The surface covered by the binder, a nanobody, was a largely helical face of cytochrome-c oxidase-like protein isoform 1 from Galdieria, where acidic side chains and arginines surrounded an exposed leucine. Structures were computed rather than measured, as was every verdict on whether an edit strengthened binding, weakened it or left it alone.

Target sequence: MKVENDVVQEDKESSNPVVDNYLSAKKRERCYEARDRYFLCLDNVERRNGRQASYDGVDCIEEYRQYTNHCLSSWVRYFNQQRKIAQSKPRDFVPKQNK

Starting nanobody: QVQLQESGGGLVQAGGSLRLSCAASGGTSDISYMAWFRQAPGKAREFAAGILVNSGITDYEDSVKGRFTISRDNAKNTMYLQMNSLKPEDTAVYYCAAIRNFGTRRFDSESSYDYWGKGTQVTVSS

Predicted complex (target, then binder):
Amino acid sequence: MKVENDVVQEDKESSNPVVDNYLSAKKRERCYEARDRYFLCLDNVERRNGRQASYDGVDCIEEYRQYTNHCLSSWVRYFNQQRKIAQSKPRDFVPKQNK
Amino acid sequence: QVQLQESGGGLVQAGGSLRLSCAASGGTSDISYMAWFRQAPGKAREFAAGILVNSGITDYEDSVKGRFTISRDNAKNTMYLQMNSLKPEDTAVYYCAAIRNFGTRRFDSESSYDYWGKGTQVTVSS
Repeated sequence: MKVENDVVQEDKESSNPVVDNYLSAKKRERCYEARDRYFLCLDNVERRNGRQASYDGVDCIEEYRQYTNHCLSSWVRYFNQQRKIAQSKPRDFVPKQNK
Repeated sequence: QVQLQESGGGLVQAGGSLRLSCAASGGTSDISYMAWFRQAPGKAREFAAGILVNSGITDYEDSVKGRFTISRDNAKNTMYLQMNSLKPEDTAVYYCAAIRNFGTRRFDSESSYDYWGKGTQVTVSS
């Protein structure tokens, strides 16, 4: 229903609910980007070192800082838990939602 | 329906260079990671290089690091692999691949990738 944030209404365009939704979406995008950077870094630590990476910022400290700064703490807990679950399954496991 | 189309493969002498391209078309808005895999004769298909689309962060297999450079033109939805200082062991079919939503996926696992190209042959003669 809601169209792209780039669709600007004519004339009377101003700060309004469409703009507020755009800003909230941008905040979520930054969280997701920081999460993906962090998890990618953890993947490389695990591949390079042959061990499970830690989720406490010892591994990938710069990416961890960005991730925990841009994402709500409850989302950090949720995403970390989802990664832990994915790592405990067979290598070709894909969660049912998107396959 | 996302489609990936590779180009730029061919025959080249050792020490030479090639540039591979992978054009993505269709509903590409949720592609978050793109990669090149390669499969040498008689071997498993393996990760060679990848790029996180929005940030531009790159990953390389150790055997190609320093010789291969991955890049992406966001406006064209096209990924490139510049391959320099080619060696006979680089001979392989090179595949373009993409992940829709990176999240918990592993960039070096084939099962993480939702879309694959048909591959392009690279042959490096001595």

Residues were numbered sequentially along each chain, not by an antibody scheme. Each mutant was made from the running best and compared with it.

G103D, in CDR3, made predicted binding much weaker. The backbone of binder Gly103 had hydrogen-bonded to target Asp36, and the mutant could not be placed reliably on the target. A new carboxylate so near Asp36 was probably repelled.

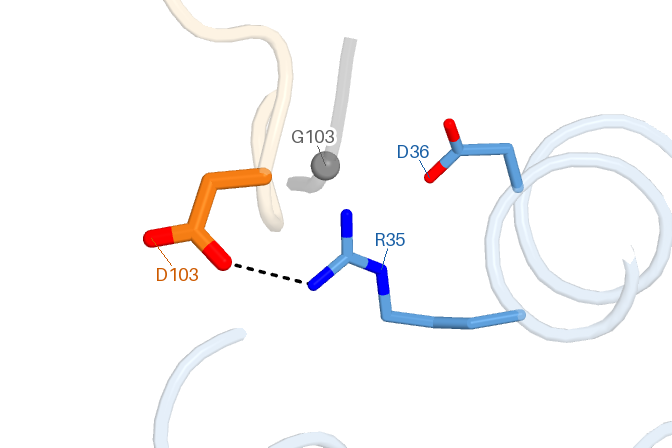
G103D beside target Arg35 and Asp36, with the old side chain in gray, the new one in orange and target residues in blue. Throughout, dashed lines are the polar contacts of just the one model drawn; a bond that most other predictions lack is treated as absent in the text.

The CDR2 edit D59G underperformed in silico. Binder Asp59 had rested against target Leu40 and hydrogen-bonded to target Asn44. Glycine has no side chain for either role, which may explain the loss, though the mutant gave no dependable pose to inspect.

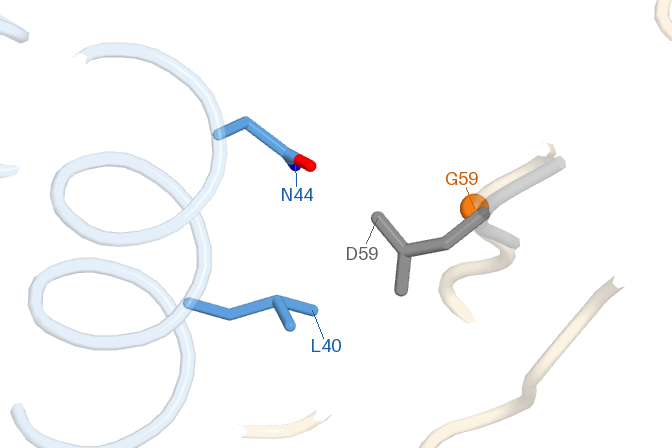
D59G with target Leu40 and Asn44.

With L52N, also in CDR2, the modelled interaction got far weaker. Binder Leu52 had lain against target Asp36, Arg37 and Leu40, whereas the mutant's placement was uncertain. A polar amide was presumably a poor partner for Leu40 and the aliphatic stem of Arg37.

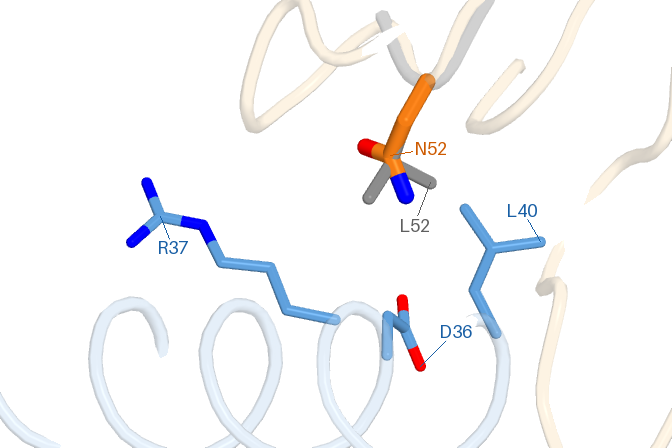
L52N laid onto the earlier design's pose, with target Asp36, Arg37 and Leu40.

N54R, in CDR2, strengthened predicted binding and became the running best. Binder Asn54 had touched target Glu33; arginine kept that contact and reached target Glu29 to form a salt bridge. A long cation appeared to suit this acidic patch. Elsewhere, binder Asp108 gained a salt bridge to target Arg91, while binder Arg106 lost its bridges to target Asp43 and Glu46.

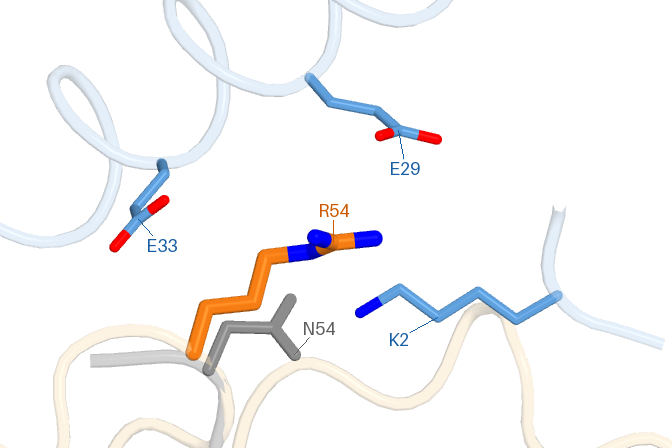
N54R with target Lys2, Glu29 and Glu33.

T104I, in CDR3, underperformed by a wide margin in silico. Isoleucine met target Gln82 and Arg83 just as threonine had, and binder Arg106 recovered its salt bridges, but CDR2 lost packing against target Glu33, Arg37 and Leu40. The larger, nonpolar side chain may have disturbed how the neighbouring loop was seated.

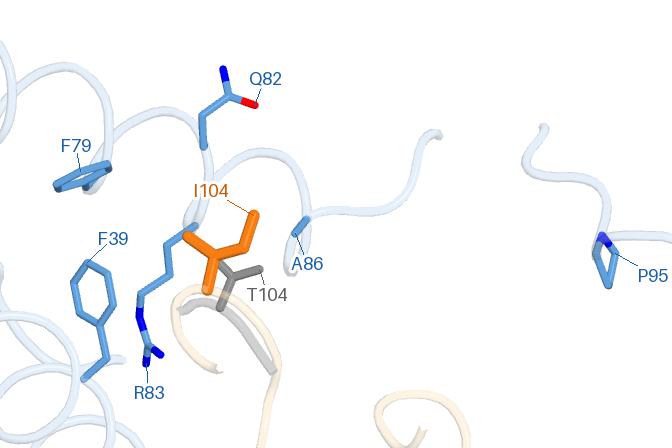
T104I among target Phe39, Phe79, Gln82, Arg83 and Ala86.

Predicted binding was weaker for the CDR3 edit R100H. Binder Arg100 had only grazed target Gln97, and histidine found no lasting partner. The salt bridge from binder Asp108 to target Arg91 disappeared, as did packing of binder Ser111 against target Asp92, suggesting an indirect effect through loop shape.

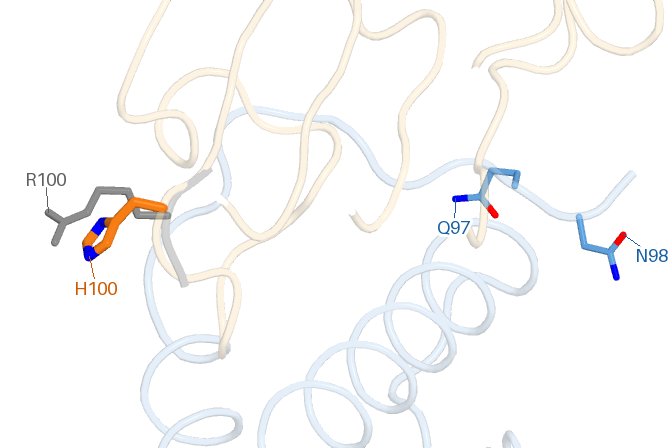
R100H with target Gln97 and Asn98.

D59H weakened the modelled interaction greatly. Histidine still hydrogen-bonded to target Asn44, but leaned on that residue instead of Leu40. Binder Phe107 lost its own contact with Asn44, and binder Asp108 its bridge to target Arg91. Taken with the glycine mutant, this suggested that aspartate's size or charge mattered beyond the hydrogen bond.

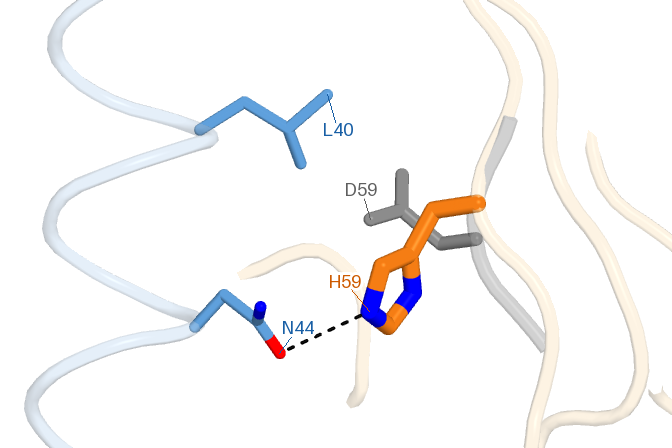
D59H with target Leu40 and Asn44.

G103S outperformed the running best in silico and was carried forward with N54R. The backbone hydrogen bond to target Asp36 was lost, and serine merely brushed target Arg83. The nanobody shifted, however: its Phe102 moved from target Asp36 and Leu40 to Arg35 and Phe39, and its Asp59 formed a salt bridge with target Arg47. The benefit probably came from this reseating, which a small neutral residue allowed where aspartate had not.

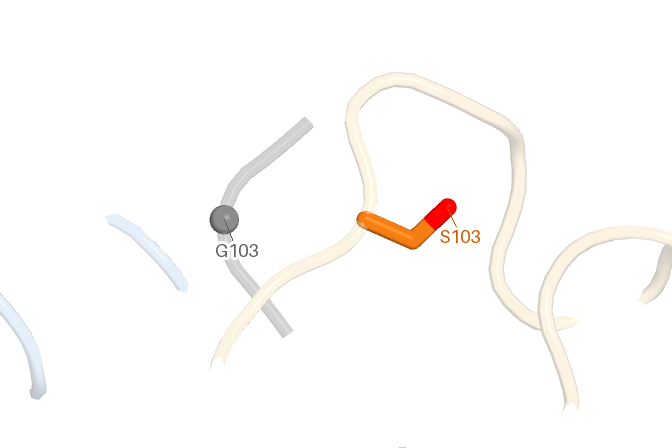
G103S with the old binder laid onto the new pose and no target residue near enough to draw.

R105K, in CDR3, left predicted binding essentially unchanged and was not kept. Binder Arg105 had skimmed target Arg83, Ala86, Arg91 and Asp92, while lysine made a backbone hydrogen bond to Arg83. Either long, positive side chain seemed acceptable.

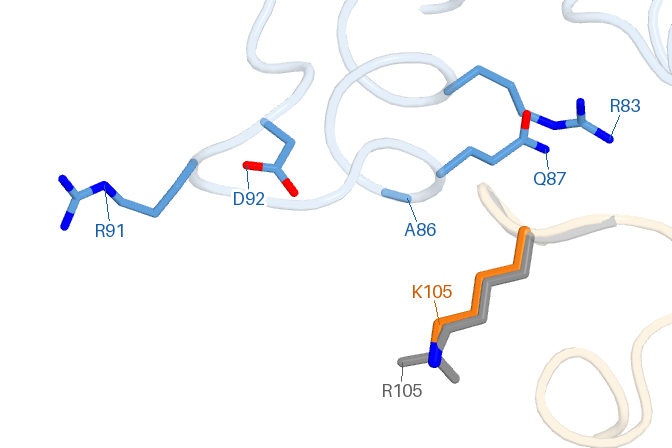
R105K with target Arg83, Ala86, Gln87, Arg91 and Asp92.

The modelled interaction got much weaker with R106E, in CDR3. Binder Arg106 had formed a salt bridge with target Glu46 and hydrogen-bonded to the backbone of target Asp43, despite lying near target Arg47. No trustworthy pose emerged for the mutant. Reversing the charge likely turned attraction to those acidic residues into repulsion.

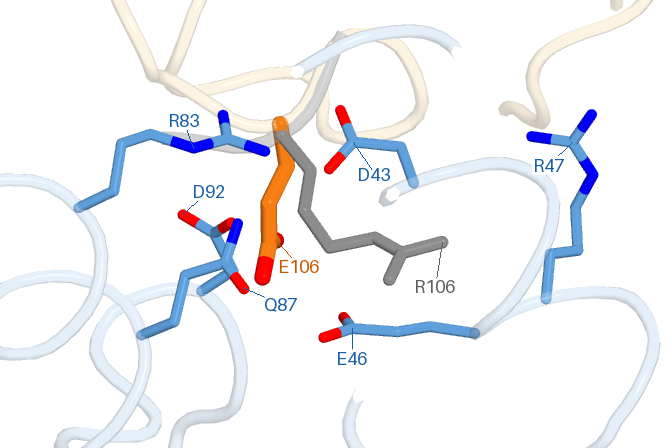
R106E laid onto the earlier design's pose, with target Asp43, Glu46, Arg47 and Arg83.

T104S gave stronger predicted binding, making N54R/G103S/T104S the running best. Serine sat against target Gln82 as threonine had, so the contacts did not explain the gain. Alongside the isoleucine mutant, it suggested that this position preferred a small, polar, unbranched side chain.

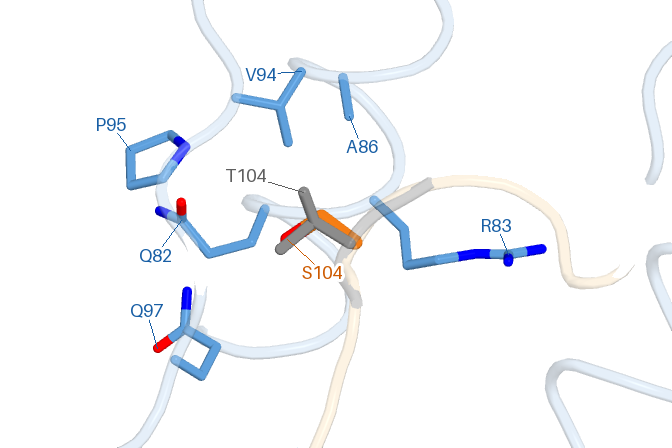
T104S with target Gln82, Arg83, Ala86, Val94 and Pro95.

F107Q, in CDR3, underperformed severely in silico. Binder Phe107 had covered target Asp36, Phe39 and Leu40, with a backbone hydrogen bond to Asp43. In a shifted pose, glutamine touched target Leu40 and Asp43 and hydrogen-bonded to Asn44, but did not reach Phe39. The new polar bond apparently could not replace an aromatic ring on this hydrophobic patch.

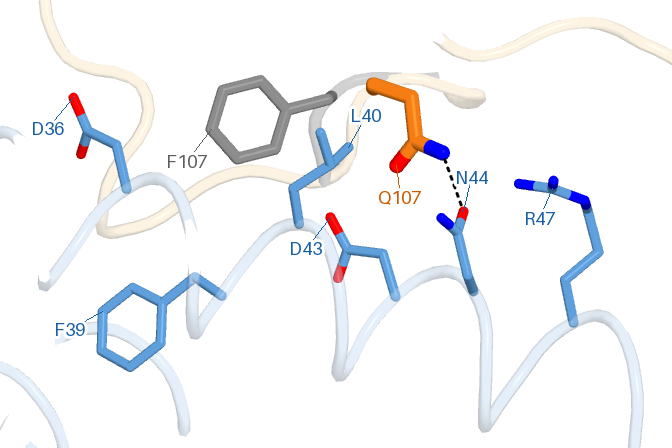
F107Q with target Asp36, Phe39, Leu40, Asp43 and Asn44.

For R105A, predicted binding was weaker. In the running best, binder Arg105 lay against target Val94 and made a backbone hydrogen bond to target Arg83. Alanine scarcely reached target Ala86, the pose moved, and binder Arg106 lost its hydrogen bond to target Asp43. Since lysine had been tolerated, length, positive charge or both probably mattered.

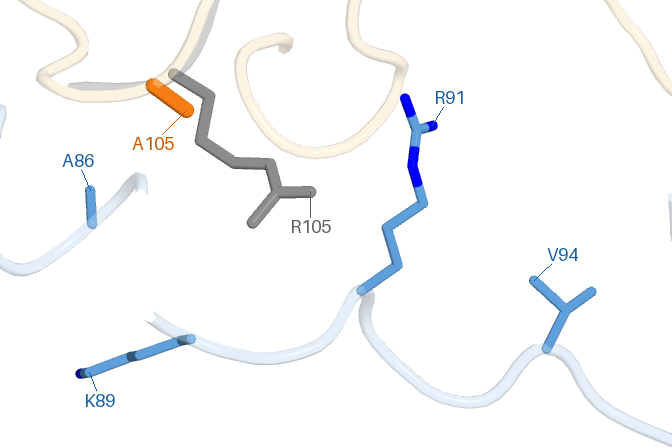
R105A with target Ala86, Lys89, Arg91 and Val94.

D108N, in CDR3, made the modelled interaction far weaker. The salt bridge from binder Asp108 to target Arg47 dwindled to a glancing contact. The nanobody also shifted, and its Arg105 and Arg106 lost their hydrogen bonds to target Arg83 and Asp43. An anchor seemed to have been removed with nothing gained in exchange.

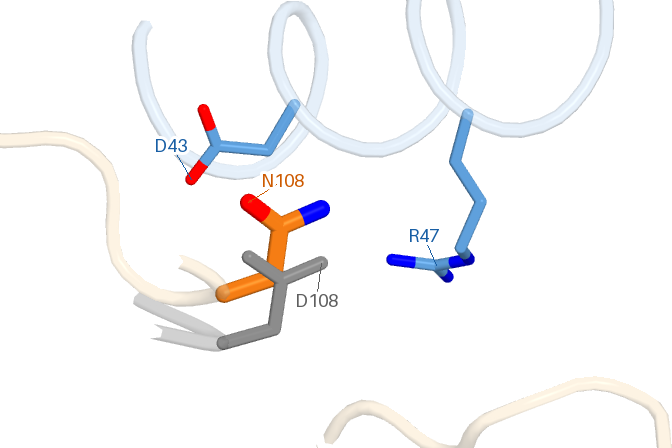
D108N with target Asp43 and Arg47.

D108R outperformed the running best in silico and was added to it. Arginine packed against target Arg47 despite their like charges, so local charge pairing did not explain the result. In the altered pose, binder Arg54 and Asn101 gained packing against target Tyr32, and Asn101 made a backbone hydrogen bond to target Arg35. Binder Phe102 left target Arg35 and Phe39, and binder Ser104 left target Gln82. Unlike asparagine, arginine may have favored a new seating that more than repaid the lost salt bridge.

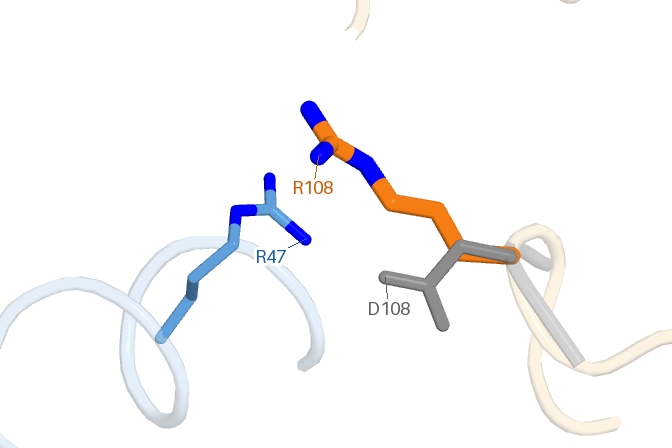
D108R beside target Arg47, with the old binder laid onto the new pose.

With L52M, predicted binding held steady, and the edit was not kept. Methionine covered target Asp36, Arg37 and Leu40 as leucine had, and binder Arg54 added packing against target Glu29. Set against the asparagine mutant, this pointed to a need for hydrophobic bulk more than for one exact shape.

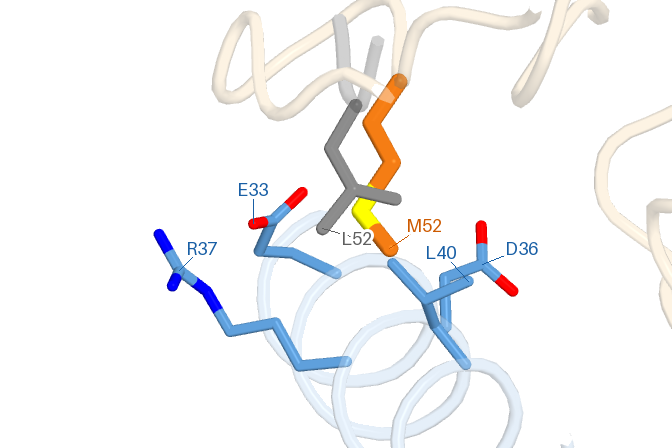
L52M with target Glu33, Asp36, Arg37 and Leu40.

The best design overall was N54R/G103S/T104S/D108R. Its predicted binding was far stronger than that of the starting nanobody, and its interface was modelled with confidence.

Final nanobody: QVQLQESGGGLVQAGGSLRLSCAASGGTSDISYMAWFRQAPGKAREFAAGILVRSGITDYEDSVKGRFTISRDNAKNTMYLQMNSLKPEDTAVYYCAAIRNFSSRRFRSESSYDYWGKGTQVTVSS

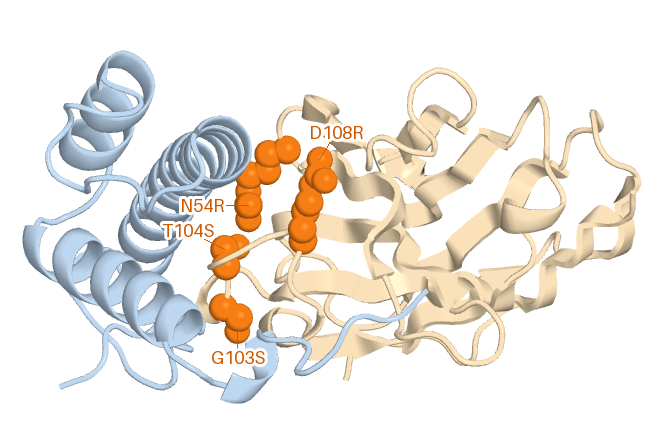
The whole final complex, with the target in pale blue, the binder in pale orange and the side chains of N54R/G103S/T104S/D108R as orange spheres.

Against this target, the predictions favored a hydrophobic centre with positive side chains around it. The centre called for an aromatic ring at binder position 107, over target Phe39 and Leu40, and leucine or methionine at 52, against target Arg37 and Leu40. In the final model, binder Phe102 added packing against target Tyr78 and Phe79, though it was never varied. Around the centre, the predictions favored binder Arg54 facing target Glu29, binder Arg106 facing target Glu46, and arginine or lysine at 105, near target Arg83.

Serine was preferred at binder positions 103 and 104, with Ser104 ultimately hydrogen-bonding to target Arg35 and Asp36. Arginine did best at 108, probably through its effect on the whole pose. Binder Asp59 and Arg100 fared better than their replacements, although neither held a steady contact in the final model. The changes to avoid, as computed, were polar amides at 52 or 107, acids at 103 or 106, hydrophobic bulk at 104, truncation at 105 and asparagine at 108.